# Reading a minibinder's interface with PCu(A)C

The target is PCu(A)C, a copper chaperone from Alphaproteobacteria. Its partner here is a helical minibinder of 90 residues.

Target sequence: MDYGNSQRRWLTMAIVLAWRAVSSRSAAAQDRLPVPLVVSGAWAQAVPPEARESKGFVIVRNTGTTMDRLVSAWSPDVETVRLRERDPVSATEFRPAAEGLPVPTDGTLTMEAEGPHLALNGLRQPLRSGDMIRVFLRFERAGEIAVELRGHDH

Starting binder: SNYDEIGLSKEEYLKYFQEFLQFQLKFFKYVYEHPEEFSEEELEEAKEQALAVIDEIEYSIETVDLTEEELQKFLDQKEFIEFVYDTLSQ

Predicted starting complex, target first:
């Protein structure tokens, strides 16, 4: 058994279970109050019909007093959604956001083509201007938030 | 414009999540049947994806009020993905 995979799986499950339990109880008891995140500016790059990859973007404002972190995303409309961030060593390269993307207290995570973004891999249908991709963003504290990314040519 | 809150019923959430899972299961089945079509890096990515999908299934089991039938379906889907993960890890 791969030692690194088992350790990563254990850490992932332990972290998720702890925060899911807290988030689920809070969300069920206080529908709006335990989730201080506001998601806006949701869009994706329109791409040529033969393209199977694109980028998605959201703006996440945290109006709360506790930092949150976008840790994963999924979509029924693509094979994978991966979190990317700019490589701190190479200005022109992106790397996996292995620790997720932080959403600072009283602050904003802003995604953009030259910064943090959602890598949409394996598009199931063409993504044209005006088309929609359904994405579920999973945050460590807030849980999952559903968004729709609108295709834009820019 | 105001962010459209996509308030989903349990049934709508499960419909979308099952759409996601059906494509994931097709992908893992293909990788299992044709591992030679993938590079070593691609197979490692498939293993990471398997763990991520298992994690999403477990999240749904913990957070959604599932019927016995819905729960059993998730457990069967998870078992297959775990089997593929274990196979790729040999």

The site lies mostly on the target's strands, where aromatic Trp74 and Phe136 sit among charged residues: Glu79, Arg134, Arg138 and Glu144. Loops contribute Pro76, Val78 and Arg124.

Every structure and effect on binding described here is computed, not measured. Each mutant is compared with the template, the best design so far, beginning with the starting binder.

## 1. F17K

Phe17, in the binder's second helix, rests against the target's Trp74. The F17K mutant is predicted to be a far better binder than the template, and replaces it.

Lys17 keeps the Trp74 contact, perhaps because a long, positively charged side chain suits an electron-rich ring. The binder also shifts, bringing its Phe27 and Phe38 against the target's Trp10 and Arg8.

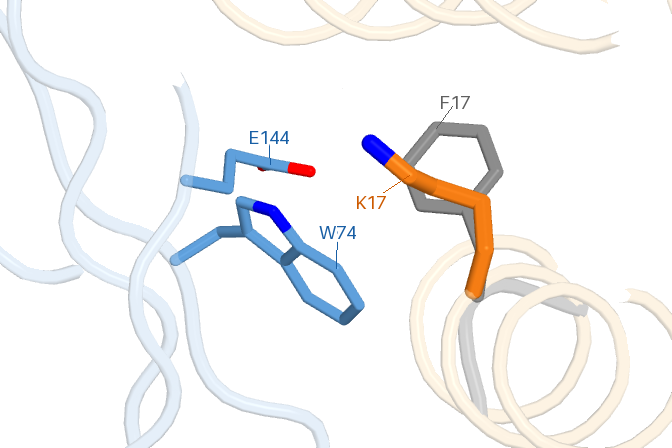
F17K beside target Trp74 and Glu144, with the old side chain overlaid in gray, the new one orange and target residues blue. Throughout, dashed lines are the polar contacts of just the one model drawn; a bond that most other predictions lack is treated as absent in the text.

## 2. E5A and F23M

Glu5, in the binder's first helix, grazes target Leu33 and Pro34, while Phe23, in its second, leans on target Arg124. With these swaps, the complex is predicted to form far more readily, and both join the template.

Ala5 has no lasting partner, but Met23 reaches the target's Pro76, Val78, Glu79 and Arg124. Binder Phe20 gains target Ser75, and the recent Phe27 and Phe38 contacts disappear. Flexible methionine may fit the loops better than a ring, though neither swap is tested alone.

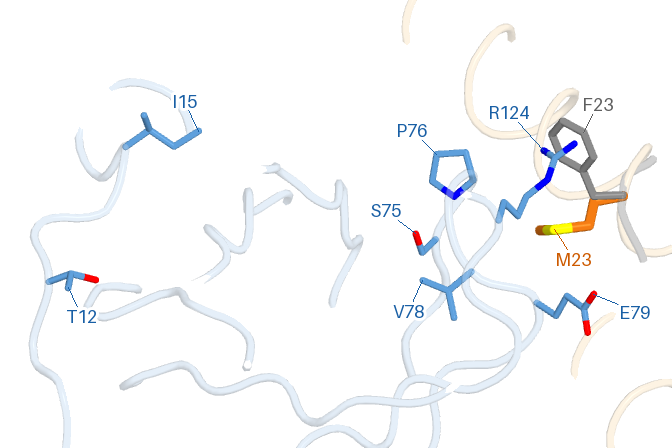
F23M with target residues including Pro76, Val78, Glu79 and Arg124.

## 3. I6Y and Y59D

Ile6, in the binder's first helix, contacts target Ile145 and Ala146; Tyr59, in its third, lies against target Arg138 and Glu144. The pair is predicted to be highly detrimental to binding.

Tyr6 meets target Ala146 and Val147. Asp59 gives up the ring's packing and puts negative charge near Glu144, while binder Gln49 and Glu56 lose packing too. Repulsion is a plausible cause, but the bulkier Tyr6 could contribute.

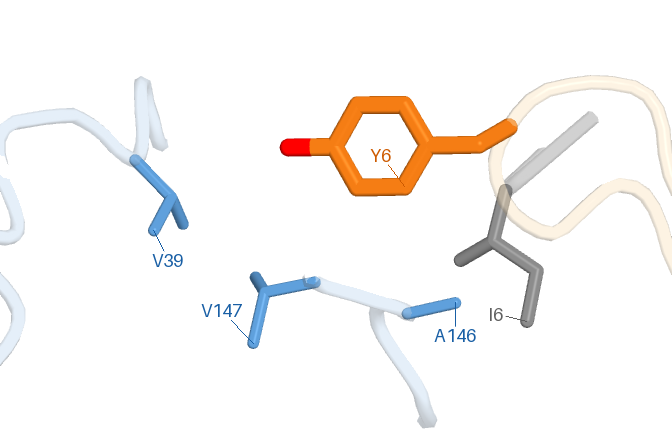
I6Y near target Val39, Ala146 and Val147.

## 4. M23Y and Q49H

Binder Met23 bridges the target's loops, and Gln49, in the third helix, touches target Thr80 and hydrogen-bonds to Arg82. In the prediction, this mutant falls far short of the template.

Tyr23 hydrogen-bonds to target Arg124 but loses methionine's other partners, and His49 only brushes Thr80. These losses seem to outweigh new hydrogen bonds from binder Asn2 to target Glu144.

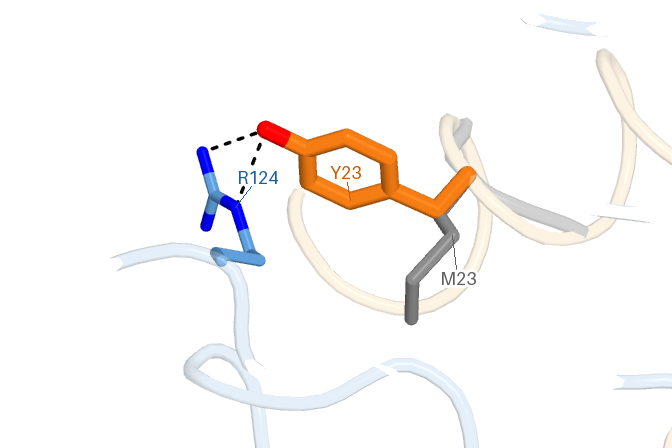
M23Y beside target Arg124.

## 5. Q24Y and Q49S

Gln24, in the binder's second helix, hydrogen-bonds to the backbone of target Glu79, while binder Gln49 engages target Thr80 and Arg82. Against the template, predicted binding is much weaker.

Tyr24 merely skims target Trp19, Glu79 and Thr80, and Ser49 makes no stable contact. Glutamine's reach and amide group may matter at either position.

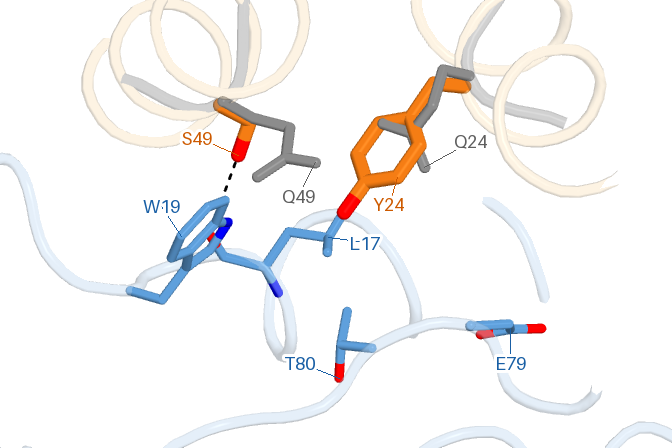
Q24Y and Q49S with target Leu17, Trp19, Glu79 and Thr80.

## 6. I6K and M23F

Binder Ile6 sits against target Ile145 and Ala146, and binder Met23 against the patch around target Val78. This mutant is expected to be a worse binder than the template.

Lys6 finds no steady partner. Phe23 keeps target Glu79 and Arg124 but misses Pro76 and Val78. Both swaps remove nonpolar contact, so either could explain the decline.

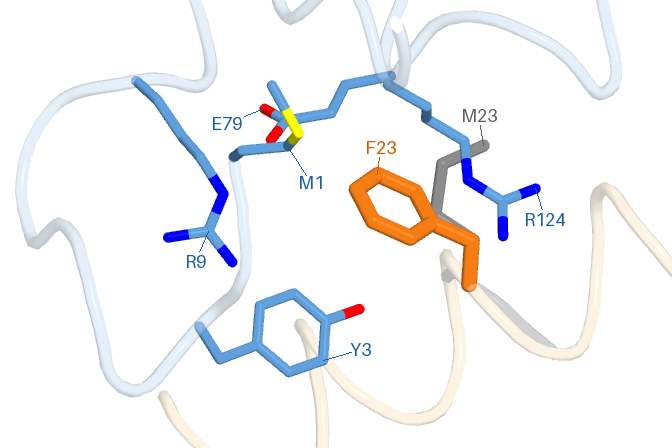
M23F with target residues including Glu79 and Arg124.

## 7. S1K and E56D

Ser1, at the binder's tip, has no regular contact. Glu56, in its third helix, hydrogen-bonds to target Ser72, touches Trp74 and forms a salt bridge with Arg138. After the swaps, the modelled complex forms about as readily, and the template stays.

Lys1 grazes target Pro34. The shorter Asp56 loses those interactions and remains near the target's like-charged Glu144. The contacts do not explain why this costs so little.

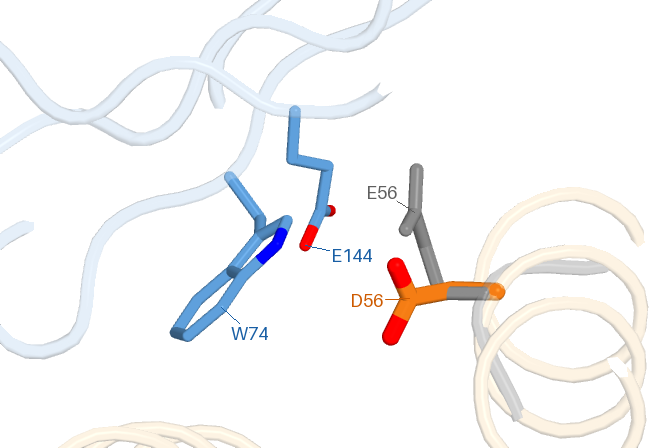
E56D near target Trp74 and Glu144.

## 8. M23D and Q49Y

Binder Met23 covers target Pro76, Val78, Glu79 and Arg124, and binder Gln49 meets target Thr80 and Arg82. Together, these swaps are predicted to harm binding severely.

The binder adopts a different pose, with Asp23 salt-bridged to Arg124 and Tyr49 against target Ala18. A charge pair apparently cannot make up for what the two positions lose.

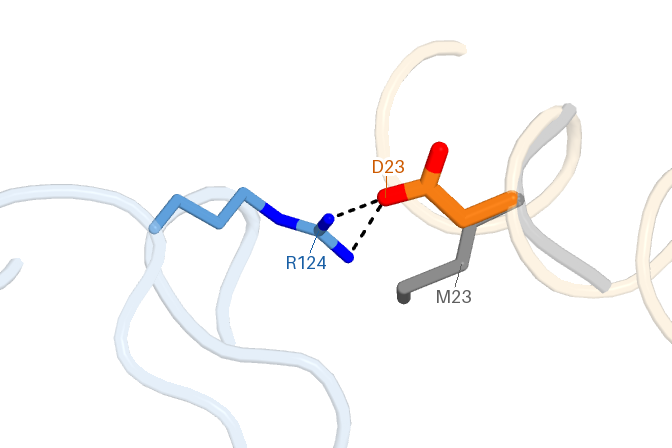
M23D beside target Arg124.

## 9. A5V and F20W

Binder Ala5 has no persistent contact, while Phe20, in the second helix, lies on target Trp74 and Ser75. The mutant roughly matches the template in computed binding and is not kept.

Val5 just reaches target Ala146, and Trp20 keeps phenylalanine's partners, although binder Glu56 slips off Trp74. Position 20 seems to have room for a larger ring.

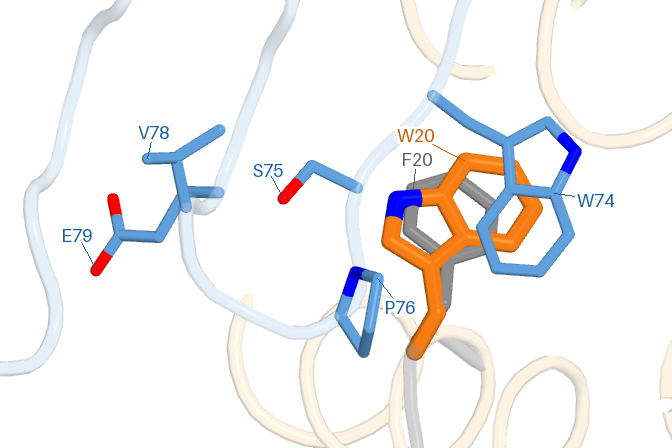
F20W with target Trp74, Ser75, Pro76, Val78 and Glu79.

## 10. Q49R

Binder Gln49, which touches target Thr80 and hydrogen-bonds to Arg82, now changes alone. Relative to the template, predicted binding is stronger, so Q49R is carried forward.

Arg49 retains Thr80 and trades the hydrogen bond for a salt bridge with target Glu79. Its length and positive charge probably let it serve both neighbors at once.

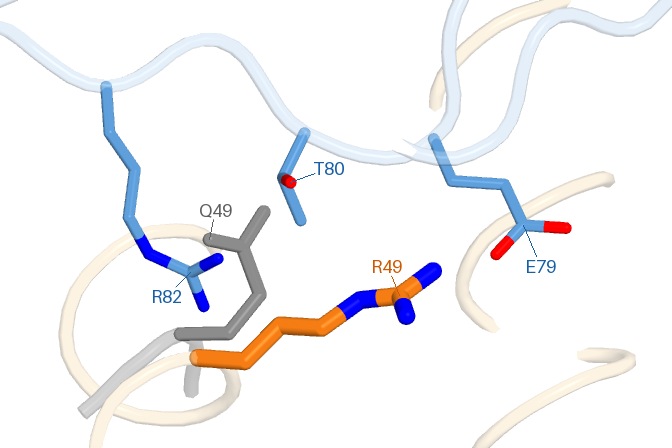
Q49R with target Glu79, Thr80 and Arg82.

## 11. Y16V

Tyr16, in the binder's second helix, contacts target Trp74, Pro76, Arg134 and Phe136. The mutant is predicted to be about as good a binder as the template, which is retained.

Val16 keeps all of these except Arg134, suggesting that a small hydrophobic side chain suffices here.

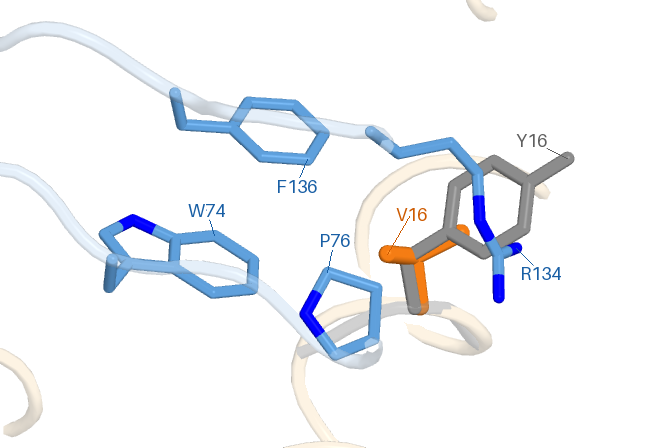
Y16V among target Trp74, Pro76, Arg134 and Phe136.

## 12. F20Q and E56V

Binder Phe20 touches target Trp74 and Ser75, while binder Glu56 engages target Ser72, Trp74 and Arg138. With both swapped, the complex is expected to form far less readily.

The binder docks differently, and Gln20 and Val56 retain only Trp74. Because mutant 7 tolerates losing Glu56's contacts, the missing ring at position 20 is a reasonable suspect, but valine's effect cannot be separated.

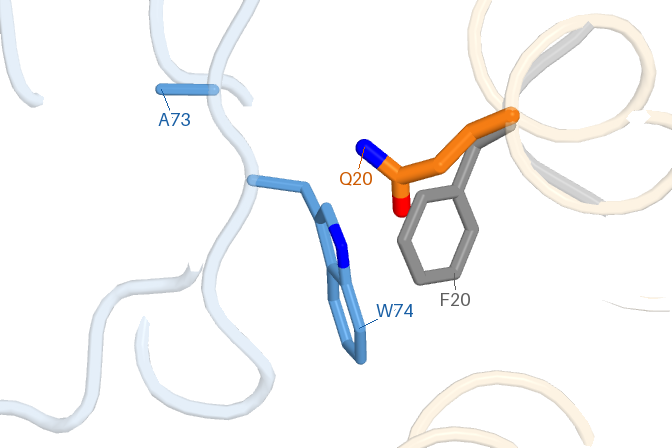
F20Q near target Ala73 and Trp74.

## 13. R49P

Binder Arg49 pairs with target Glu79 and rests on Thr80. R49P is predicted to be very damaging to binding.

Pro49 loses both partners and hardly reaches target Arg82. Lacking a backbone amide hydrogen, proline may also distort the third helix.

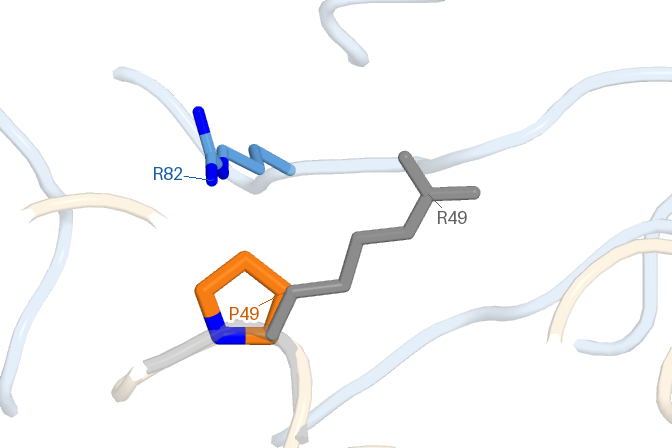
R49P beside target Arg82.

## 14. E19R

Glu19, in the binder's second helix, makes only glancing contact with target Pro76 and Arg124. The mutant is modelled to bind about as well as the template and is set aside.

Arg19 settles against Pro76, and binder Tyr16 gains a hydrogen bond to target Arg134. Tolerance of a charge reversal suggests that position 19 is peripheral.

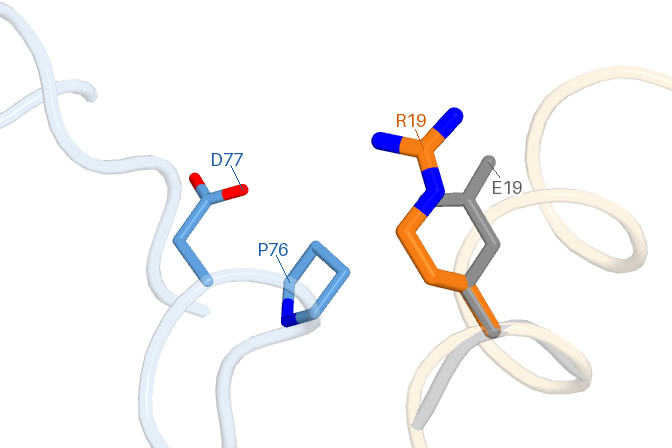
E19R near target Pro76 and Asp77.

## 15. Y16I

Binder Tyr16 again starts among target Trp74, Pro76, Arg134 and Phe136. Compared with the template, predicted binding is roughly equivalent, so tyrosine stays.

Like valine, Ile16 loses only Arg134, supporting the idea that hydrophobic contact matters more here than the ring.

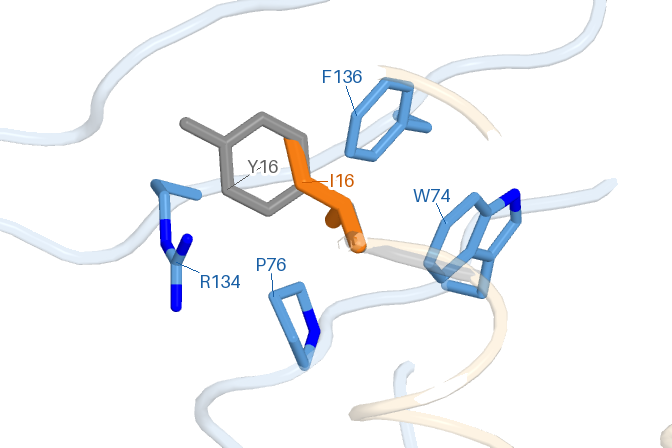
Y16I among target Trp74, Pro76, Arg134 and Phe136.

## 16. K17G

Binder Lys17 lies against target Trp74. The K17G mutant is predicted to be a far worse binder than the template.

Its placement on the target is too uncertain to read contacts from. Glycine removes the side chain that meets Trp74 and may also loosen the second helix.

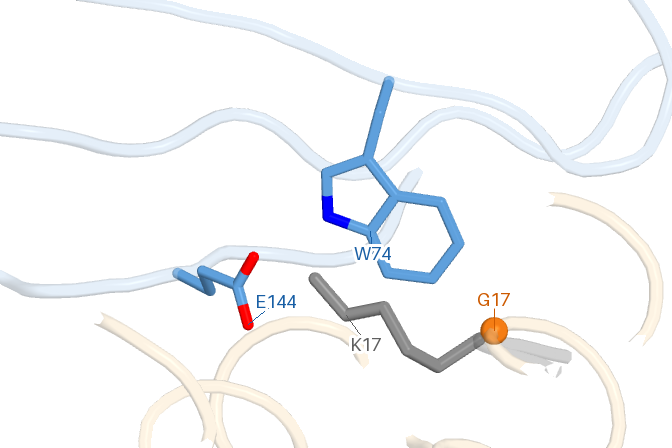
K17G overlaid on the template's pose, with target Trp74 and Glu144.

## What the target wants from a binder

The best design overall is mutant 10, carrying E5A, F17K, F23M and Q49R. It is predicted to bind far better than the start, with a confidently modelled interface.

Final binder: SNYDAIGLSKEEYLKYKQEFLQMQLKFFKYVYEHPEEFSEEELEEAKERALAVIDEIEYSIETVDLTEEELQKFLDQKEFIEFVYDTLSQ

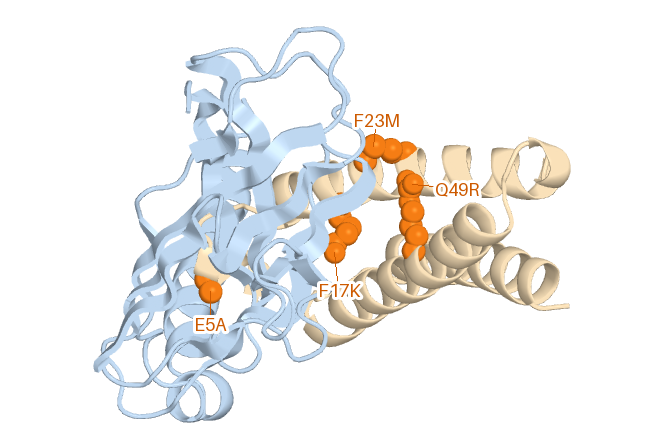
The final complex, with the target pale blue, the binder pale orange and side chains that differ from the start as orange spheres.

The predictions favor a second helix that surrounds target Trp74 with binder Tyr13, Tyr16, Lys17 and Phe20, while binder Leu8, Tyr13 and Tyr16 cover target Phe136. Position 17 strongly prefers lysine to phenylalanine or glycine. Position 16 accepts smaller hydrophobic residues, and position 20 appears to want an aromatic ring.

Around target Glu79, they favor flexible methionine at binder position 23, hydrogen-bonding glutamine at 24 and salt-bridging arginine at 49. Binder Ile6 and Tyr59 add packing near the target's Ala146 and Glu144. Of these preferences, only the one at 49 is isolated by single swaps.

The predictions argue against glycine at 17 and proline at 49. Less certainly, because the swaps come in pairs, they disfavor rings or aspartate at 23, glutamine at 20, and aspartate at 59 beside the target's Glu144.